Antibody mutants against an RnlA/LsoA toxin domain

The target is a bacterial toxin RNase RnlA/LsoA DBD domain-containing protein.

Target sequence: MELQKNADWYQYLDECQKELVVVSFSLLNKKEALADLKDYSFIVFSMAKAYEGFLKKVFFDLYLINKETYEGRRFRIGRALNPDIRDNQRDQDWLYDDVAHKFGKEIARQLWDTWLVCRNRVFHYFSDCTQFLSFDEAAERVKMMEEAMQLVTNQLKK

Starting antibody Fv, each chain numbered sequentially: VH: EVQLQQSGAELVKPGASVKLSCKASGYTFTDYFIHWVKQRPGRGLEWIGRIYAESGGAKYNEKFKSKATLTVDKPSSTAYMQLSSLTSEDSAVYYCARELTPGLNDATYWGQGTTLTVSS VL: QAVVTQESALTTSPGETVTLTCRSSTGAITTGNDANWVQEKPDHLFTGLIGGTSIRVPGVPARFSGSLIGNKAALTITGAQTEDEAIYFCALLDATRWVFGGGTKLTVL

Structure prediction before any mutation:
């Protein structure tokens, strides 16, 4: 898998986010050196941090969150984008409707599904031992996040 | 042609409630926010809140959270605003408005306004 | 929370170019603020002129244009006409909230 540094989604990232992306892609290029491991979810970690930072940056740049929220520690993607959160938890920082209005329902759903599959579930422990990722499954997660970020940056150019 | 047709003038007593309507036509109702705006004589415009017609989800100016309730009826393409516990401070012209294109957060298409008079 | 500031009044003459401005207390206005301009004429007649910073609403005369100038949003009327005498409001998005300016009274003499 090759990192396309000329892509709009990569160019949009800040320098710390770019560094995190490079880590995940560097690890993907070391398949033989990383052979014979039980779990490859560590490949996903850096990209998932970049994805979270990307979303927060997009929301700030689009004035969906203010500077205090952007710089603070309380904003959570898993709450803000969750379409199934309870009505009484849908406060000023709940943004699913705002994202769906801005980018369309399909992109809003994809951003949430990507976060759920690539960030939330990857970092979670399951007692039935289903938390292990193969190398190819880790590569798929990195690709999902890349595709989600590309879709968003395509809309930002409009 | 985009049109927002608002309900007629209301004369109500203090303490009552009223439900104002805004019927949309000429576009896909569920693609847009509907904003509600208050104007009193000699005063500027106050944003009350907005509702996403797709989900029925609303966000409010904190000043109006306990005063206004926004709803939509998708089959009739109609947005509603209920104002409760009316006082003389609620006497105003109320507007609904829609943004220019989907995804913009502006108010470029306005209804004709509904005059609400709260008088004993 | 953001405060949106506009000139309280401006005077121009028919045929002249006039620019109205809109400033945010939170910083420079960008295209992400979705700045819009609405015209109020007598009897509470509101007409949207510009949305998304610079997009003219269909049917609005070509003499109206929107732009960003420095840190501000701007509405420019190129070749003002007597019927342009009105109150002009700017509105901006701030953290999913919508904030109106106080309005600019334009007099055309």
């Amino acid at each position: 898998m090759e990192l396309q540094k000329n892509a709009d989604w990569y160019q949009y990232l800040d320098e710390c986010q770019k560094e995190l992306v490079v880590v995940s892609f560097s690890l993907l290029n070391k398949k033989e050196a990383l052979a014979d491991l039980k779990d490859y979810s560590f490949i996903v970690f850096s990209m998932a941090k970049a994805y979270e930072g990307f979303l927060k940056k997009v929301f700030f740049d689009l004035y969906l969150i203010n500077k205090e929220t952007y710089e603070g520690r309380r904003f959570r993607i898993g709450r803000a984008l969750n379409p199934d959160i309870r009505d009484n938890q849908r406060d000023q920082d709940w943004l699913y409707d705002d994202v769906a209005h801005k980018f369309g329902k399909e992109i809003a759903r994809q951003l949430w599904d990507t976060w759920l599959v690539c960030r939330n579930r990857v970092f979670h422990y399951f007692s039935d031992c289903t938390q292990f990722l193969s190398f190819d499954e880790a590569a798929e997660r990195v690709k999902m996040m890349e595709e989600a970020m590309q879709l968003v940056t395509n809309q930002l150019k409009k | 042609e985009v049109q927002l047709q608002q309900s007629g003038a209301e004369l109500v007593k203090p303490g009552a409630s009223v439900k104002l309507s805004c019927k949309a036509s000429g576009y896909t109702f569920t693609d847009y926010f509907i904003h509600w705006v208050k104007q009193r004589p000699g005063r500027g415009l106050e944003w009350i809140g907005r509702i996403y017609a797709e989900s029925g989800g609303a966000k409010y100016n904190e000043k109006f959270k306990s005063k206004a309730t926004l709803t939509v009826d998708k089959p009739s393409s109609t947005a509603y605003m209920q104002l409760s516990s009316l006082t003389s401070e609620d006497s105003a012209v109320y507007y609904c408005a829609r943004e220019l294109t989907p995804g913009l957060n502006d108010a470029t298409y306005w209804g004709q306004g509904t005059t609400l008079t709260v008088s004993s | 929370q953001a405060v949106v500031t506009q000139e309280s009044a401006l005077t121009t003459s028919p045929g002249e170019t006039v620019t109205l401005t809109c400033r945010s207390s939170t910083g420079a206005i960008t295209t992400g603020n979705d700045a819009n301009w609405v015209q109020e004429k007598p009897d509470h007649l509101f007409t949207g002129l510009i949305g998304g910073t610079s997009i003219r609403v269909p049917g609005v005369p070509a003499r109206f244009s929107g732009s960003l100038i420095g840190n501000k949003a701007a509405l420019t009327i190129t070749g003002a006409q007597t019927e342009d005498e009105a109150i002009y409001f700017c509105a901006l998005l701030d953290a999913t909230r919508w904030v109106f300016g106080g309005g600019t009274k334009l007099t055309v003499l």

All structures and binding effects are computed rather than measured, and may be mistaken.

Q: Is light-chain p.Gly32Phe predicted to bind more tightly than the starting antibody?

A: Yes, more tightly. Glycine in this CDR-L1 position only grazes target Asp61, Leu62 and Tyr63. Phenylalanine lies against them and reaches Leu156, probably gaining by covering nonpolar surface. This mutant becomes the parent.

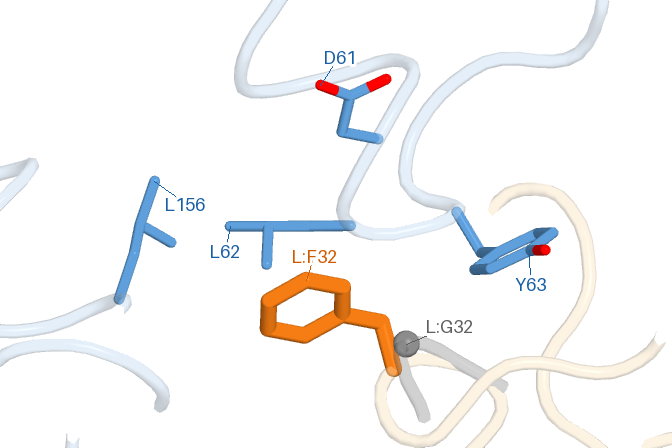
Light-chain p.Gly32Phe beside target Asp61, Leu62, Tyr63 and Leu156, with the old residue gray, the new orange and the target blue. These views use one predicted model apiece and draw its polar contacts as dashes; only those that persist from model to model count as bonds in the text.

Q: Can heavy-chain p.Tyr32Ser / light-chain p.Asp34Gln out-bind the parent in the model?

A: No, it roughly ties. Heavy-chain position 32 hardly meets target His101 either way. Light-chain Gln34 gives up aspartate's salt bridge to target Lys102, while new packing elsewhere, including heavy-chain Phe33 against target Asp97 and Asp98, may compensate. The parent stays.

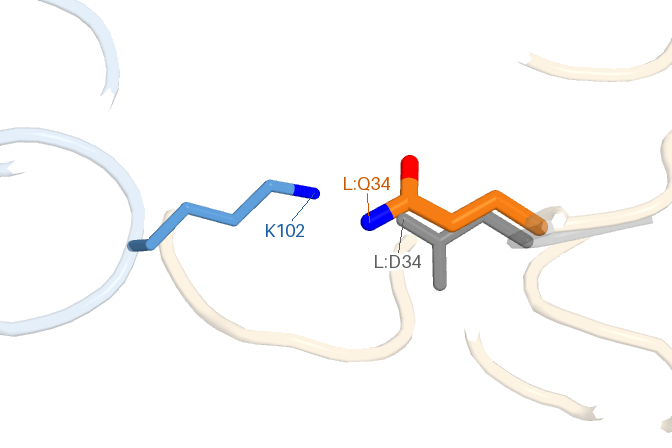
Light-chain p.Asp34Gln beside target Lys102.

Q: Is heavy-chain p.Phe33Ser expected to enhance or reduce affinity?

A: It is expected to reduce it greatly. The CDR-H1 phenylalanine rests against target His101, which serine scarcely reaches. New hydrogen bonds from heavy-chain Tyr52 and Gly103 apparently cannot replace the ring's packing.

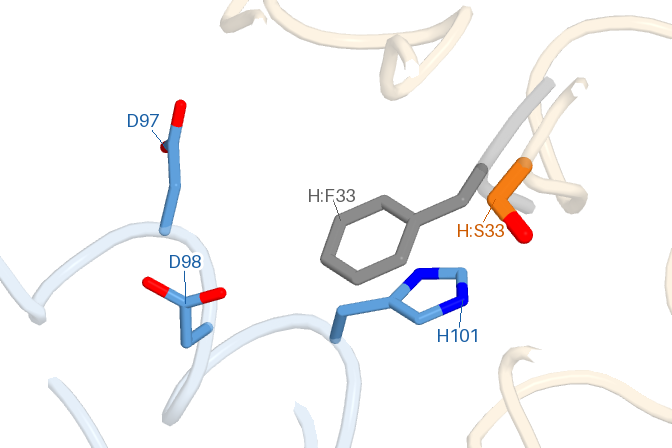
Heavy-chain p.Phe33Ser with target Asp97, Asp98 and His101.

Q: What is the predicted effect of light-chain p.Asn33Tyr on binding?

A: Strongly unfavourable. Asn33 in CDR-L1 nestles against target Tyr63 and hydrogen-bonds to it. Tyrosine keeps little of that contact, and neighbouring light-chain Phe32 loses its packing with target Tyr63 and Leu156. The ring is probably too bulky here.

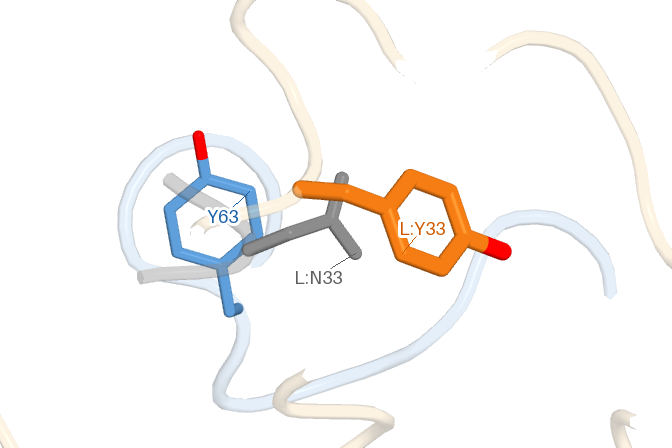
Light-chain p.Asn33Tyr near target Tyr63, with the old binder overlaid on the new pose.

Q: Is heavy-chain p.Glu54Gln / p.Glu99Asp predicted to bind more tightly than the parent?

A: No, about as tightly. Gln54 in CDR-H2 loses the salt bridge and packing with target Lys105. The shorter Asp99 in CDR-H3 packs less against target His101 but keeps its hydrogen bond. The lost contacts seem dispensable in this combination, and the parent stays.

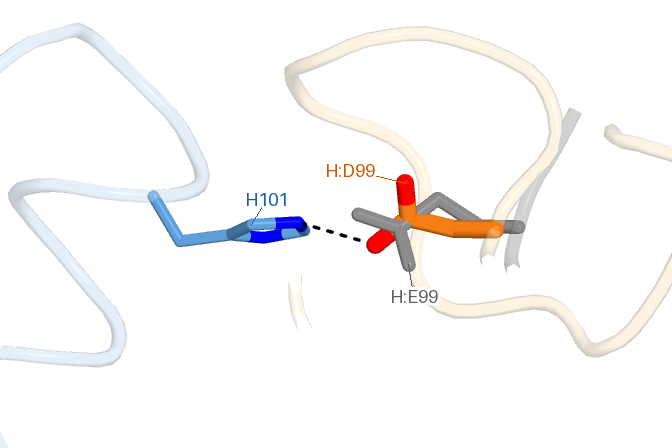
Heavy-chain p.Glu99Asp beside target His101.

Q: Can light-chain p.Phe32His out-bind the parent in the model?

A: No, it comes out about level. Histidine still lies against target Leu62 and Tyr63, though no longer against Asp61 or Leu156. A ring over the retained residues may be what matters most. Phe32 is kept.

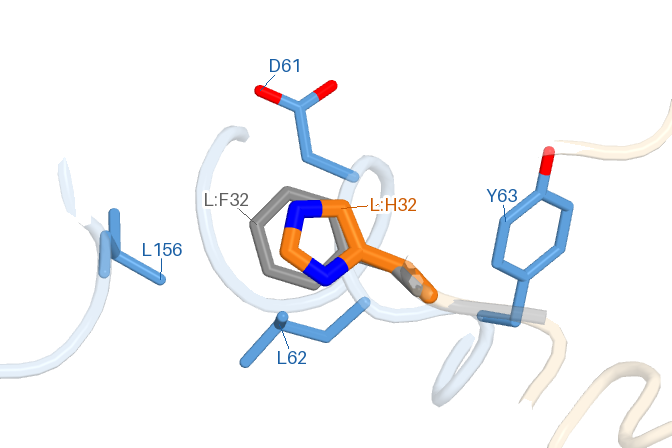
Light-chain p.Phe32His with target Asp61, Leu62, Tyr63 and Leu156.

Q: Is light-chain p.Asn33Gln expected to enhance or reduce affinity?

A: It is expected to enhance it. Like asparagine, glutamine touches and hydrogen-bonds to target Tyr63, while light-chain Asp34 loses its salt bridge to target Lys102. These contacts do not explain the gain, though a longer, flexible amide may fit where tyrosine does not. This mutant is the new parent.

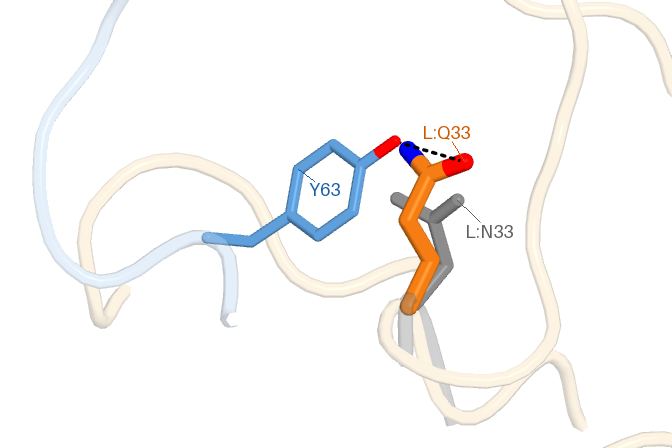
Light-chain p.Asn33Gln beside target Tyr63.

Q: What is the predicted effect of light-chain p.Arg97Leu on binding?

A: Unfavourable. Leucine in this CDR-L3 position sits more closely against target Gln92 than the parent's arginine does, so direct contact does not explain the loss. Arginine's positive charge may suit this aspartate-rich part of the target.

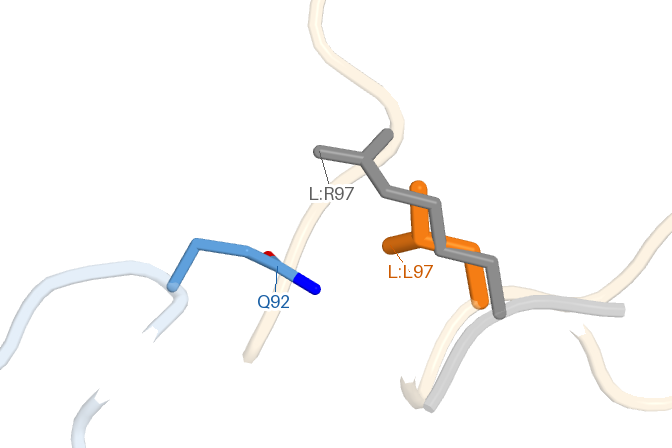
Light-chain p.Arg97Leu beside target Gln92.

Q: Is light-chain p.Ala95Tyr predicted to bind more tightly than the parent?

A: No, about as tightly. Both CDR-L3 residues make backbone hydrogen bonds to target Tyr63 and Gln92 and touch Ile65. Tyrosine adds packing with target Leu64, Asn66 and Gln92 and a hydrogen bond to Asp93, without evident benefit. The backbone may matter more than the side chain here. Ala95 stays.

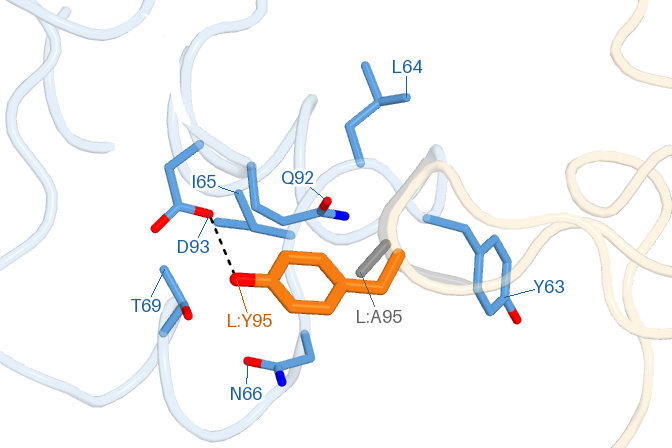
Light-chain p.Ala95Tyr with target Tyr63, Leu64, Ile65, Asn66, Gln92 and Asp93.

Q: Can light-chain p.Leu93Thr out-bind the parent in the model?

A: No, it falls short. Leu93 in CDR-L3 leans on target Tyr63, which the shorter, more polar threonine only brushes. Light-chain Thr30 also loses its hydrogen bond to that tyrosine. A looser grip on Tyr63 probably outweighs the restored salt bridge between light-chain Asp34 and target Lys102.

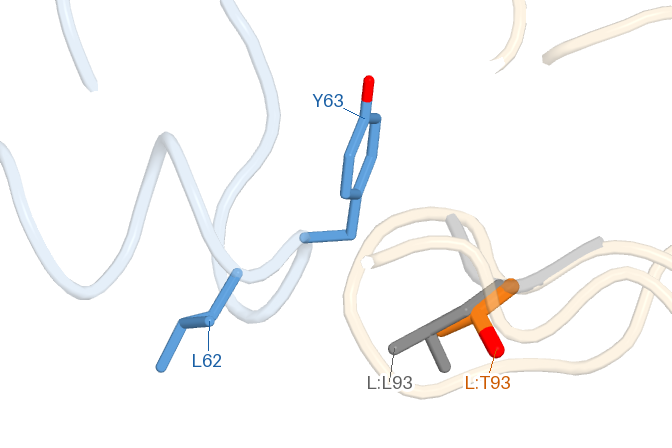
Light-chain p.Leu93Thr with target Leu62 and Tyr63.

Q: Is heavy-chain p.Gly103Ala expected to enhance or reduce affinity?

A: It is expected to do neither. This CDR-H3 position keeps its backbone hydrogen bond to target Lys102, and the added methyl group touches that lysine. There seems to be room for a small side chain, but no reward. Gly103 stays.

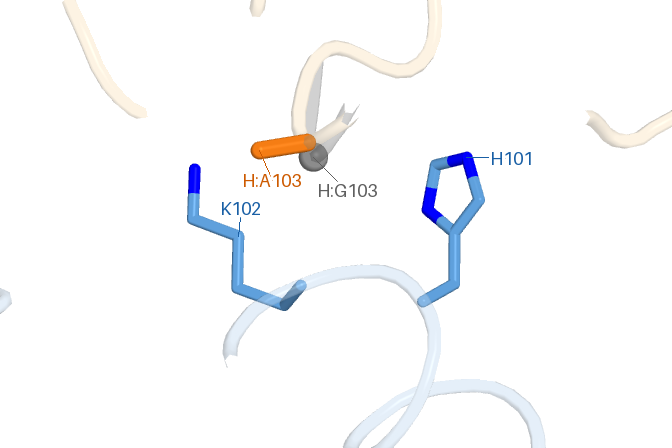
Heavy-chain p.Gly103Ala with target His101 and Lys102.

Q: What is the predicted effect of heavy-chain p.Thr101Gln / p.Asn105Tyr on binding?

A: Favourable. Within CDR-H3, position 101 makes no lasting target contact before or after. Asn105 only skims target His101, whereas tyrosine presses against His101 and Leu64 and hydrogen-bonds to Asp98. Heavy-chain Leu104 also gains a backbone hydrogen bond to target His101. A ring with a polar tip suits this mixed surface, making Tyr105 the likelier cause, but neither mutation is tested alone. Both enter the parent.

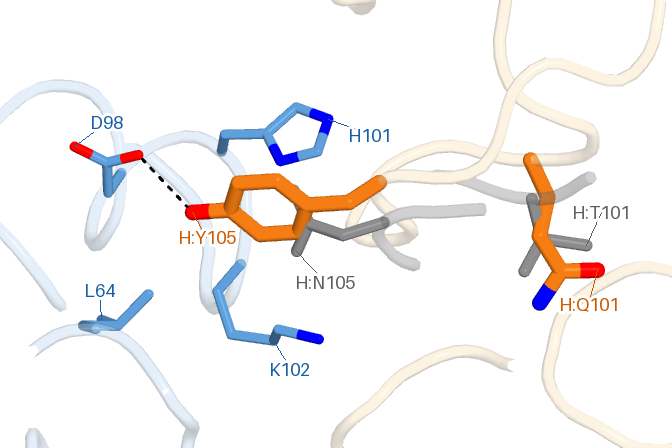
Heavy-chain p.Thr101Gln / p.Asn105Tyr with target Leu64, Asp98, His101 and Lys102.

Q: Is heavy-chain p.Glu54Asp / p.Leu104Ile predicted to bind more tightly than the parent?

A: No, less tightly. Asp54 keeps the salt bridge to target Lys105 but not the packing. Ile104 loses the backbone hydrogen bond to target His101, and heavy-chain Tyr52 stops resting on that histidine. Isoleucine's branching near the backbone may disturb the loop, although either mutation could be responsible.

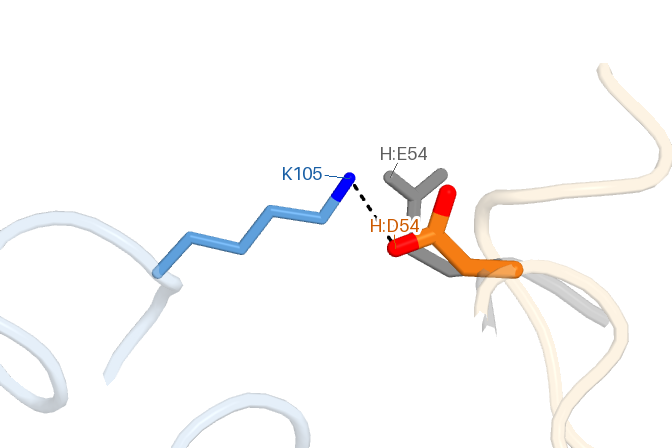
Heavy-chain p.Glu54Asp beside target Lys105.

Q: Can heavy-chain p.Gly103Asp out-bind the parent in the model?

A: No, it falls far short. Aspartate touches target Lys102 and keeps the backbone hydrogen bond to it, but forms no salt bridge, and the backbone pairing with target His101 disappears. Since alanine was tolerated in an earlier parent, the larger size or a partly buried charge is the likely problem.

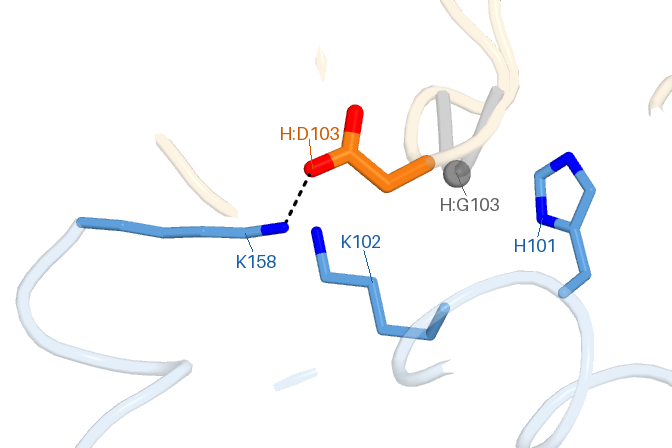
Heavy-chain p.Gly103Asp with target His101, Lys102 and Lys158.

Q: Is heavy-chain p.Tyr52Val / light-chain p.Leu93Ile expected to enhance or reduce affinity?

A: It is expected to reduce it. Heavy-chain Tyr52 in CDR-H2 spans target Asp97 and His101, while valine reaches only Asp97. Heavy-chain Gly103 and Leu104 also lose their backbone hydrogen bonds to target His101. Light-chain Ile93 preserves contact with target Tyr63, so suspicion falls on the missing ring, without proof.

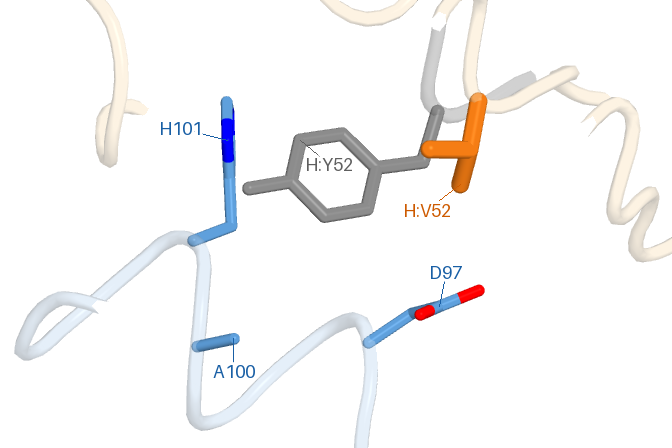
Heavy-chain p.Tyr52Val with target Asp97, Ala100 and His101.

Q: What is the predicted effect of light-chain p.Phe32Arg / p.Ala95Ile on binding?

A: Unfavourable. Arg32 hydrogen-bonds to the backbone of target Phe60 and Asp61 but gives up packing with Leu62 and Leu156. Ile95 touches target Tyr63, Ile65 and Asn66 but loses the backbone hydrogen bonds to Tyr63 and Gln92. Light-chain Thr96 loses its backbone pairing with target Tyr63 too. Lost nonpolar cover and a displaced CDR-L3 could both contribute.

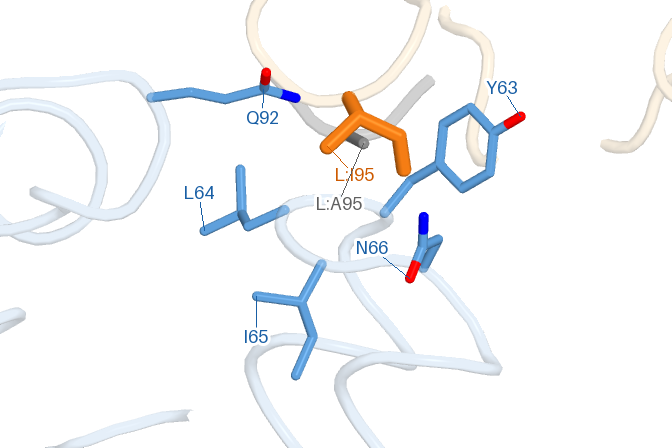
Light-chain p.Ala95Ile with target Tyr63, Leu64, Ile65, Asn66 and Gln92.

The best design carries light-chain p.Gly32Phe / p.Asn33Gln and heavy-chain p.Thr101Gln / p.Asn105Tyr. It is predicted to bind far better than the starting antibody, with a confidently modelled interface.

Final sequence: VH: EVQLQQSGAELVKPGASVKLSCKASGYTFTDYFIHWVKQRPGRGLEWIGRIYAESGGAKYNEKFKSKATLTVDKPSSTAYMQLSSLTSEDSAVYYCARELQPGLYDATYWGQGTTLTVSS VL: QAVVTQESALTTSPGETVTLTCRSSTGAITTFQDANWVQEKPDHLFTGLIGGTSIRVPGVPARFSGSLIGNKAALTITGAQTEDEAIYFCALLDATRWVFGGGTKLTVL

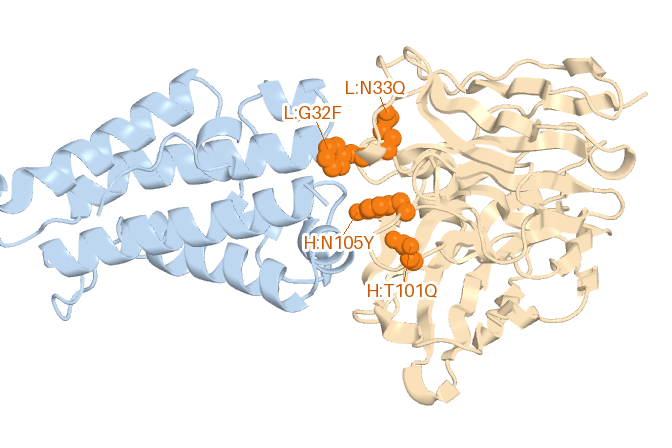
The final complex, with the target pale blue, the binder pale orange and the side chains changed from the start as orange spheres.

The predictions favour a binder that encloses target His101 and Tyr63. Around His101, they favour aromatic rings at heavy-chain 33 and probably 52 and 105, a hydrogen-bonding acid at 99, and glycine or alanine at 103, with the CDR-H3 backbone close enough to bond. Nearby, heavy-chain Arg50 and Lys59 form salt bridges with target Asp98 in the model, though neither is varied.

Around target Tyr63, they favour a ring at light-chain 32, glutamine at 33 and a nonpolar side chain such as leucine at 93. Light-chain 95 and 96 pair with the target backbone, with alanine or tyrosine acceptable at 95, and arginine is preferred to leucine at 97. Salt bridges to target Lys102 and Lys105 appear less important.

The changes to avoid, by these predictions, are above all serine at heavy-chain 33, aspartate at heavy-chain 103 and tyrosine at light-chain 33. More generally, they disfavour stripping packing or backbone hydrogen bonds from target His101 and Tyr63.